# Fitting a nanobody to the helical face of a DUF3310 protein

The site on this DUF3310 domain-containing protein is helical and crowded with charged and polar side chains. Covering them strips away water, so a binder must supply replacement hydrogen bonds while finding nonpolar surface to rest on. Nothing here is measured: all structures and effects on binding are computed.

Target sequence: MTTETVNHPKHYQHASGIECWQLSAYMPHPLASALEYVWRYEDKHGAEDLKKARWWLQCWISIECHSRQSLVCEWLARARELAYYETTHEQRLIGRVCSDLADACALGYRAAKPHVERAISDINQEIAVIEGTQPDG

Starting nanobody (VHH): QVQLVESGGGLVQSGDSLRLSCTASGRIGKVIYMGWYRQAPGKRRELVADISSSGTANYADSVKGRFTISRDNTKDTVYLQMNSLKPEDTAVYYCNALLDGSIDDYWGKGTQVTVSS

The predicted pose of the binder on its target:
Amino acid sequence: MTTETVNHPKHYQHASGIECWQLSAYMPHPLASALEYVWRYEDKHGAEDLKKARWWLQCWISIECHSRQSLVCEWLARARELAYYETTHEQRLIGRVCSDLADACALGYRAAKPHVERAISDINQEIAVIEGTQPDG
Amino acid sequence: QVQLVESGGGLVQSGDSLRLSCTASGRIGKVIYMGWYRQAPGKRRELVADISSSGTANYADSVKGRFTISRDNTKDTVYLQMNSLKPEDTAVYYCNALLDGSIDDYWGKGTQVTVSS
Repeated sequence: MTTETVNHPKHYQHASGIECWQLSAYMPHPLASALEYVWRYEDKHGAEDLKKARWWLQCWISIECHSRQSLVCEWLARARELAYYETTHEQRLIGRVCSDLADACALGYRAAKPHVERAISDINQEIAVIEGTQPDG
Repeated sequence: QVQLVESGGGLVQSGDSLRLSCTASGRIGKVIYMGWYRQAPGKRRELVADISSSGTANYADSVKGRFTISRDNTKDTVYLQMNSLKPEDTAVYYCNALLDGSIDDYWGKGTQVTVSS
């Protein structure tokens, strides 16, 4: 029987022991929103949540010249730890996105955009897998 | 309304090359991503390659080194150069685009590529 408090909701925990807020609380809002949707899509709305995540990443790209985040060492290290965990386990989307966002933030604005674009590509691929079982469209 | 029109598909022999193109037209804004997916009978749709407006390209492992994606942003056109084609590359190839500000992707109707041994 779980003794988890309301302060640690289960759908925001990762098998590595990292919790979503330990990343998202330190990120610019568009990246944090995208991360949260990618974190929970399997428990919530699937492809709809991923489309929202993708939309938030597009928003970040659109305002990049006005919004350079200050890197917080802990969120970057935690994102890389989660990504590494996934490379040795189920290789879920959250691991790839965490790796891409960590790379984006570590390299500064001019080098960051291709990494956020890679996160979008990873999200696109998952959406296509989810929706590709209905080839009518 | 946005339309994606593919061209360049066909029947070729193993080892041949083909070049696919896809043009986005209609009432379009900035195209952020364009790319190619493929679907063989009885299989799921899978990524072949995509490319962002900044030129960031991604490839499926099965086509790396054989296929090259490129885009002409002034014409909203994406190209897929497919070299050293194999029978397992046989599929319908679909053009895909993501527009700035759009929640949903746009898809072409597909073009058949058939590689005989």

Numbering is sequential along each chain, without an antibody scheme. Residues belong to the binder unless assigned to the target.

## CDR2 and CDR3 along the helices

Round 1 makes N58T in CDR2 and G101Y in CDR3. N58 grazes target S121, and G101 grazes target W55 and Q58. In simulations of the complex, the variant is predicted to bind far less favorably than the starting design, which remains the running best. No reliable pose emerges, so contacts cannot explain the loss.

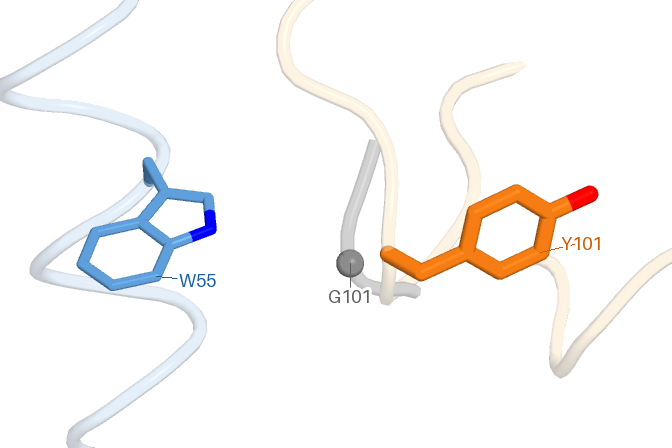
G101Y is laid onto the earlier pose near target W55, with the old residue gray, the new side chain orange and the target blue. Here and below, any dashes link polar atoms that lie close in one sampled model; only those that persist from model to model count as bonds in the text.

Round 2 pairs S54T with L98F. S54 hydrogen-bonds to target E117, while L98 rests against target R54 and Q58. With both installed, the nanobody is predicted to be a much poorer binder than the running best. Its placement is uncertain; added bulk may crowd either site.

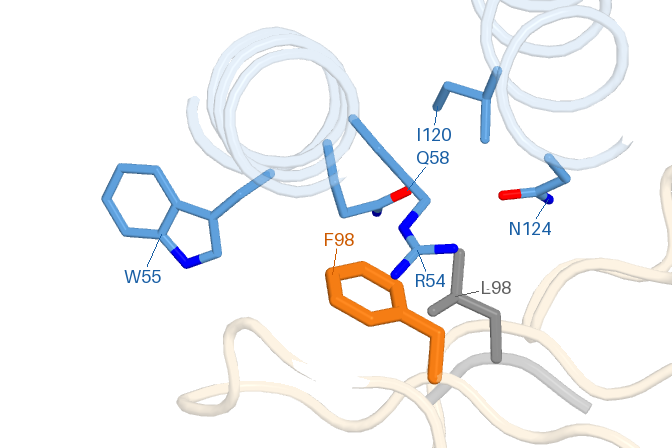
L98F is shown among target R54, W55, Q58, I120 and N124.

Round 3 brings D100F and I103F to CDR3. D100 only brushes target S62; I103 lies against target K51 and W55, its backbone bonded to target R54. The predicted affinity exceeds that of the running best, and both edits carry forward. F100 settles against target S62, F103 adds target K52 to the earlier contacts, and R44 reaches target T133. The rings probably bury more surface, including lysine's hydrocarbon stem, though their contributions cannot be separated.

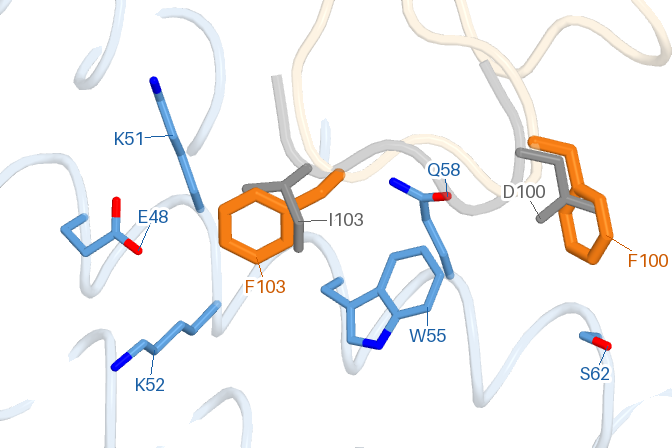
I103F and D100F appear with target K51, K52, W55 and S62.

Round 4 tries N58Y and G101F. N58 skims target S121 and Q125, and the G101 backbone now bonds to target Q58. This variant is computed to bind less favorably than the running best. Y58 meets target R118, but F101 holds no lasting contact. Glycine may permit a backbone shape that the lost bond requires.

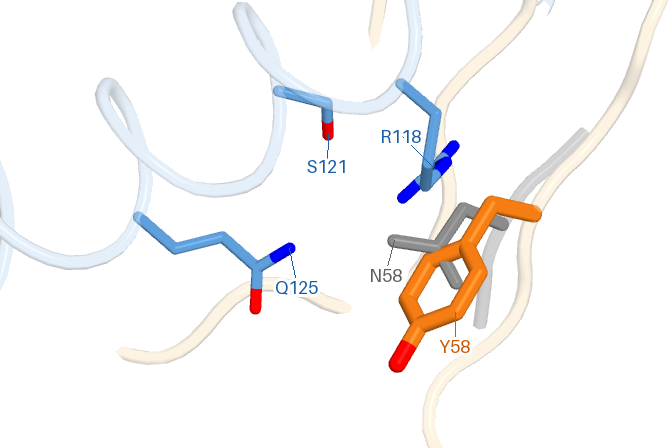
N58Y is shown with target R118, S121 and Q125.

## Polar contacts at target K51, Q58, E117 and S121

Round 5 combines S102T and D104A. The S102 backbone bonds to target Q58, and D104 forms a salt bridge with target K51. The edited nanobody is expected to be a far weaker binder than the running best. It cannot be placed confidently. Alanine cannot form the salt bridge, a plausible cost, and threonine's branch could also strain the loop.

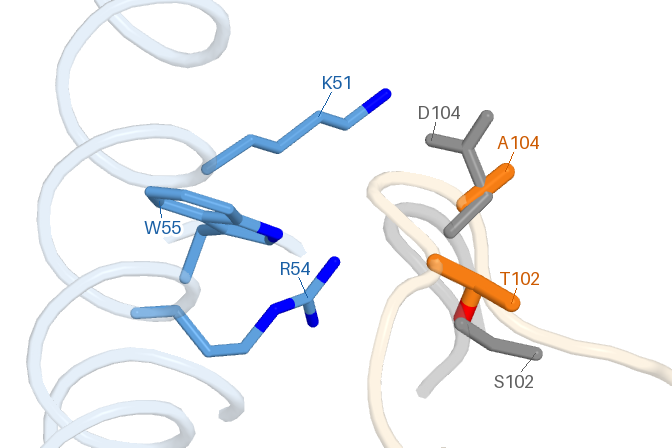
S102T and D104A appear with target K51, R54 and W55.

Round 6 makes N58D, at the light contact with target S121 and Q125, and G101V, at the backbone bond to target Q58. The computed affinity trails that of the running best by a wide margin. There is no dependable pose to inspect, but valine may restrict a turn that glycine allows.

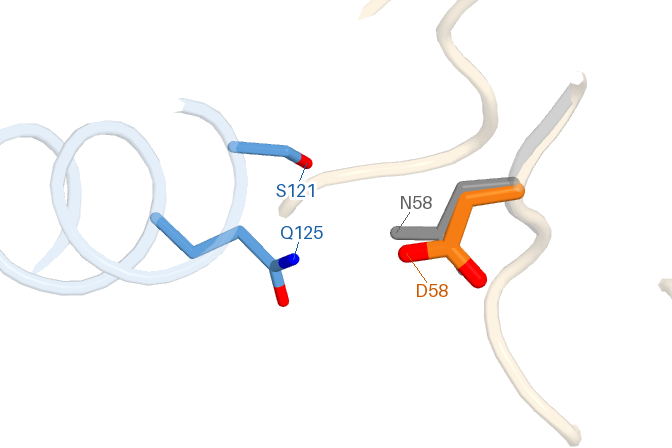
N58D is laid onto the earlier pose beside target S121 and Q125.

Round 7 introduces D50S and G101H. D50 hydrogen-bonds to target S121, as the G101 backbone does to target Q58. In the simulated complex, the variant is predicted to bind less favorably than the running best. S50 scarcely reaches target S121, H101 has no stable partner, and Y33 lets go of target E117. A new bond from the L99 backbone to target Q58 apparently fails to compensate.

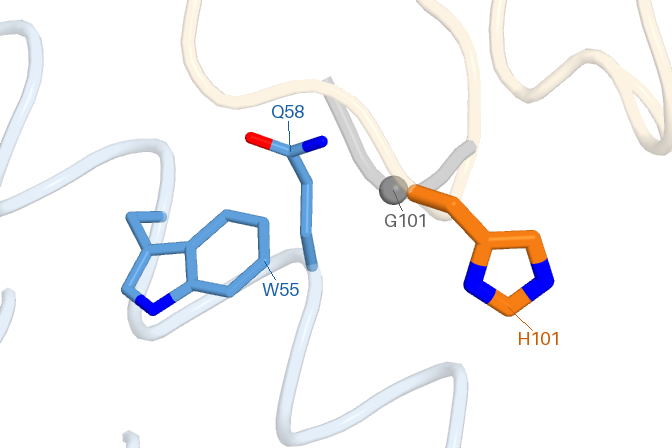
G101H is shown with target W55 and Q58.

Round 8 tests S54R and S102V, where serines bond to target E117 and, through the backbone, target Q58. With these installed, the binder is predicted to be far inferior to the running best. The arginine forms a salt bridge with target E117 and V102 keeps its backbone bond, while S53 loses its bond to target E117. These modest changes do not readily explain so large a drop.

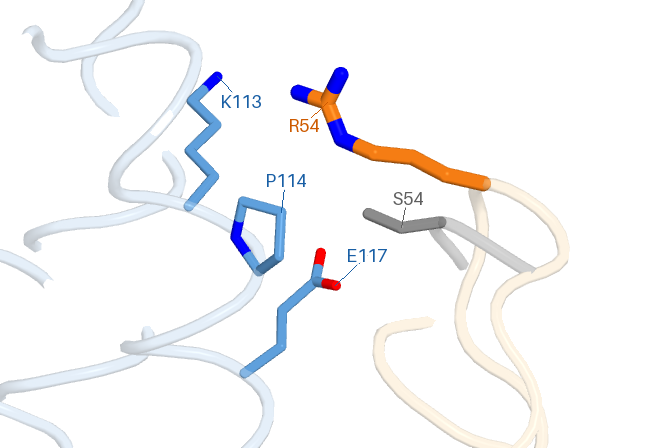
S54R appears with target K113, P114 and E117.

## The loops across both helices

Round 9 makes L98N and F103E. L98 leans on target R54; F103 covers target K51, K52 and W55 and bonds through its backbone to target R54. The modelled affinity falls below that of the running best. N98 keeps its packing and bonds to target Q58, but E103 only skims target K51 and R54. Contacts also shift elsewhere, though losing the ring's coverage is a likely cost.

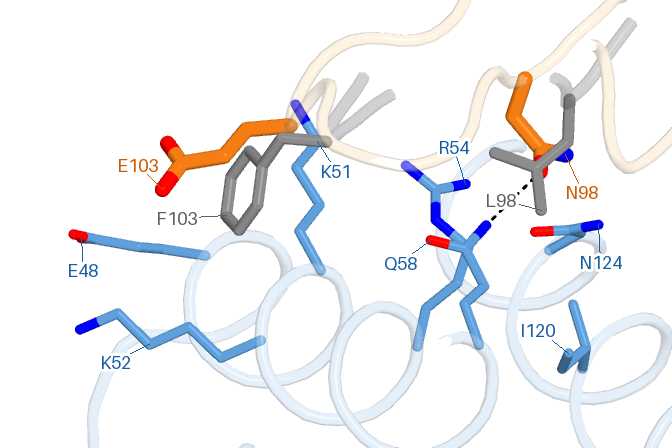
F103E and L98N are shown with target K51, K52, R54 and Q58.

Round 10 couples I32L in CDR1 with S54R. I32 grazes target I120, and S54 bonds to target E117. From the simulations, the variant is expected to bind less favorably than the running best. L32 rests on target Q58. The arginine bridges to target E117 but sits near target K113, and both Y33 and S52 lose some packing. Repulsion and crowding may outweigh the salt bridge.

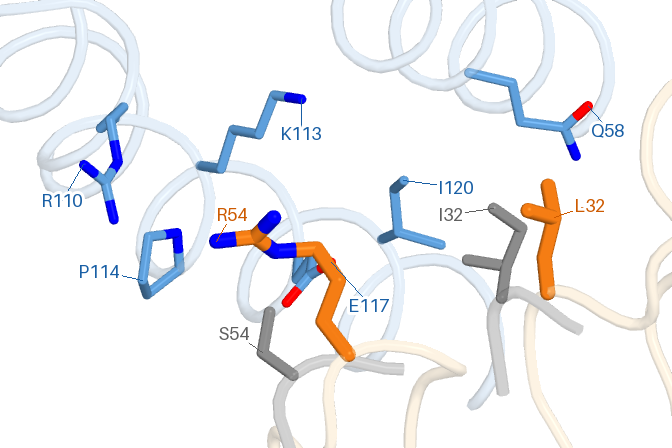
S54R and I32L appear with target Q58, K113, E117 and I120.

Round 11 puts D50Y and S52V into CDR2. D50 bonds to target S121, while S52 lies against target E117 and bonds to it. The result is predicted to be a much worse binder than the running best. No trustworthy pose is found; larger residues plausibly disrupt these close polar contacts.

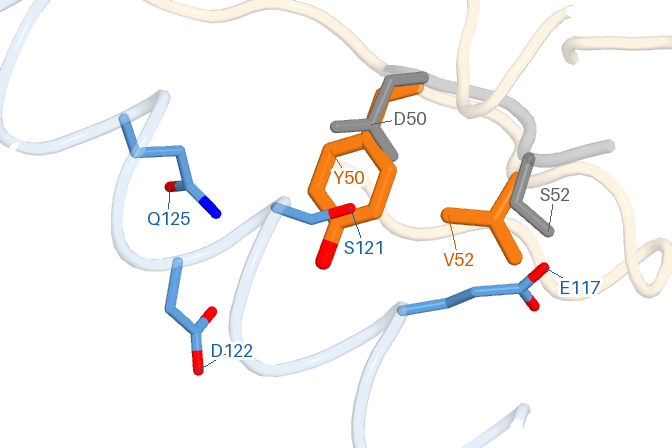
D50Y and S52V are shown with target E117, S121, D122 and Q125.

## The surfaces around target I120 and K52

Round 12 makes Y33F and N58F. Y33 lies over target E117, I120 and S121 and bonds to the backbone of target E117 and R118; N58 brushes target S121 and Q125. The predicted affinity surpasses that of the running best, and both edits are kept. F33 stays on target E117 and I120, while F58 spreads across target E117, R118 and S121. T56 gains a bond to target E117, as R44, S53 and S102 lose contacts. Broader packing may repay the lost hydrogen bonds, but neither edit is tested alone.

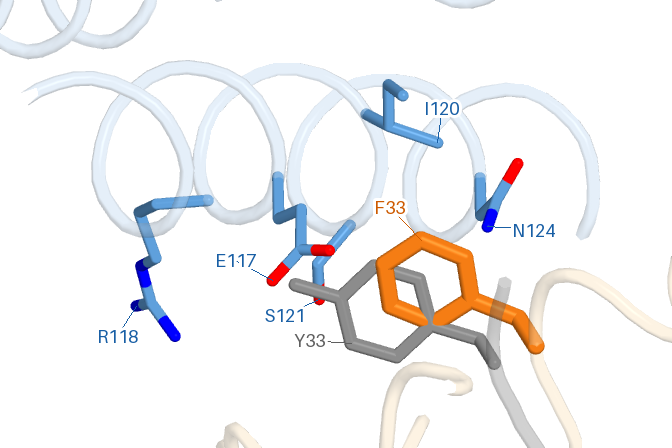
Y33F appears among target E117, R118, I120, S121 and N124.

Round 13 adds hydroxyls through F33Y and F103Y. F33 contacts target E117 and I120; F103 now lies against target E48, K51 and K52. The complex is predicted to form far less favorably than with the running best. Y33 shifts to target I120 and S121, and T56 loses its bond. Y103 retains its backbone bond but packs only against target K51. The hydroxyls may be costly to bury without partners.

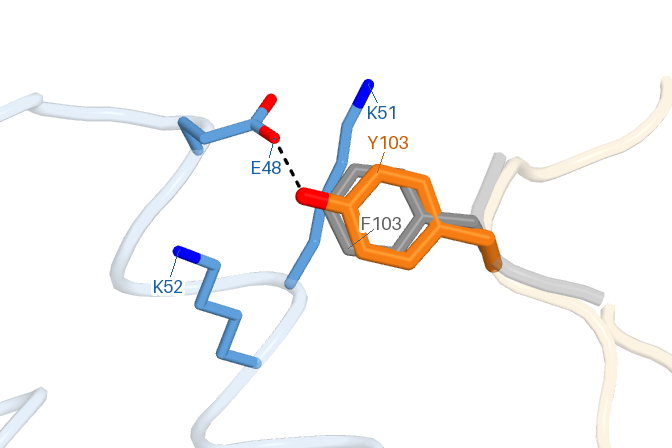
F103Y is shown with target E48, K51 and K52.

Round 14 replaces the same rings, by target I120 and K52, through F33L and F103K. With these installed, the binder is expected to be inferior to the running best. L33 touches target I120 and S121, K103 keeps only its backbone bond, and T56 again releases target E117. Lysine probably suits the target's lysine patch poorly, and leucine may not replace a flat ring.

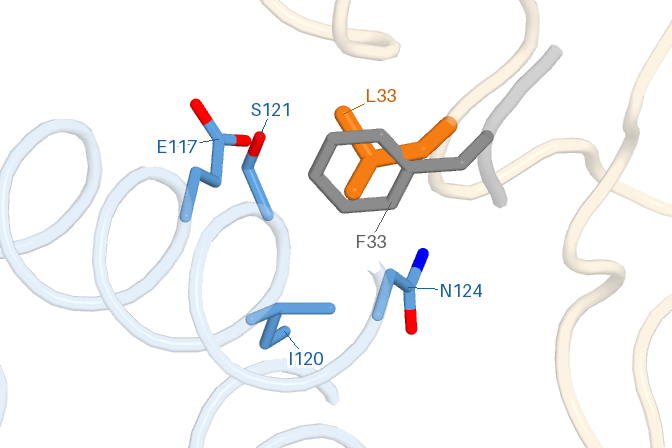
F33L appears with target E117, I120, S121 and N124.

Round 15 applies F33N and F58Y to rings that together cover target E117, R118, I120 and S121. The computed affinity lags far behind that of the running best. N33 makes only glancing contacts, while Y58 sits on target S121 and Q125, bonding to the latter. W107 leaves target A128. Lost packing around target E117 and I120 seems to outweigh gains elsewhere.

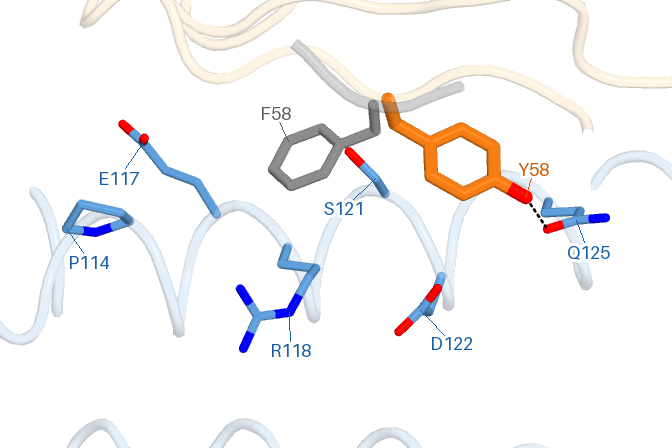
F58Y is shown with target E117, R118, S121 and Q125.

## CDR1 and CDR3 around target Q58

Round 16 makes I32N and S102E. I32 just reaches target Q58, and S102 now has no persistent contact. In simulations, the variant is predicted to bind more favorably than the running best, and so replaces it. N32 nestles against target Q58 and hydrogen-bonds to it, while L98, the L99 backbone and F100 also engage that glutamine. E102 merely brushes target W55 and Q58. Pairing of the two amides may organize this region, although E102 could contribute too.

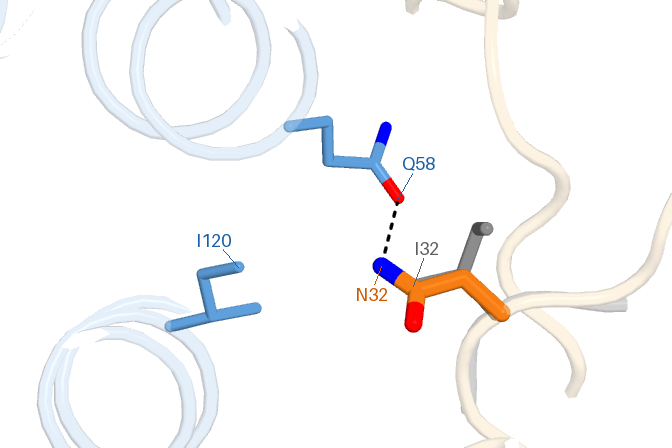
I32N appears with target Q58 and I120.

## The whole interface

The overall best design carries I32N, Y33F, N58F, D100F, S102E and I103F. It is predicted to bind far better than the start, with moderate confidence in the modelled interface.

Final sequence: QVQLVESGGGLVQSGDSLRLSCTASGRIGKVNFMGWYRQAPGKRRELVADISSSGTAFYADSVKGRFTISRDNTKDTVYLQMNSLKPEDTAVYYCNALLFGEFDDYWGKGTQVTVSS

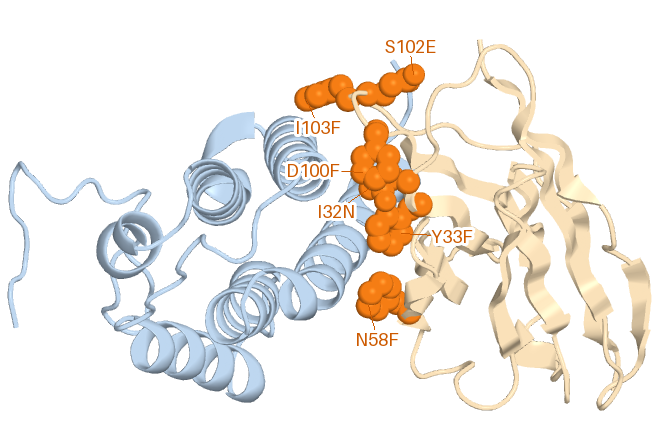
The final complex shows the target in pale blue and the binder in pale orange, with side chains changed from the start as orange spheres.

The predictions favor phenylalanine for packing: positions 33 and 58 over the target's E117 to S121 stretch, 100 against target Q58 and I61, and 103 against target K52. L98 covers target R54 and Q58, while framework Y37, L47 and W107 cover target Q125 and A128.

They also favor compact polar partners: N32 for target Q58, D50 for target S121, and S52, S54 and T56 around target E117. The acids D104 and D105 pair with target K51 and R54.

Because every edit comes in a pair, individual preferences remain inferences. Predicted binding suffers in variants that replace G101, enlarge S54, put threonine or valine at 102, or alter D50, S52, L98 or D104. It also suffers when the phenylalanines at 33, 58 or 103 are exchanged, even for tyrosine.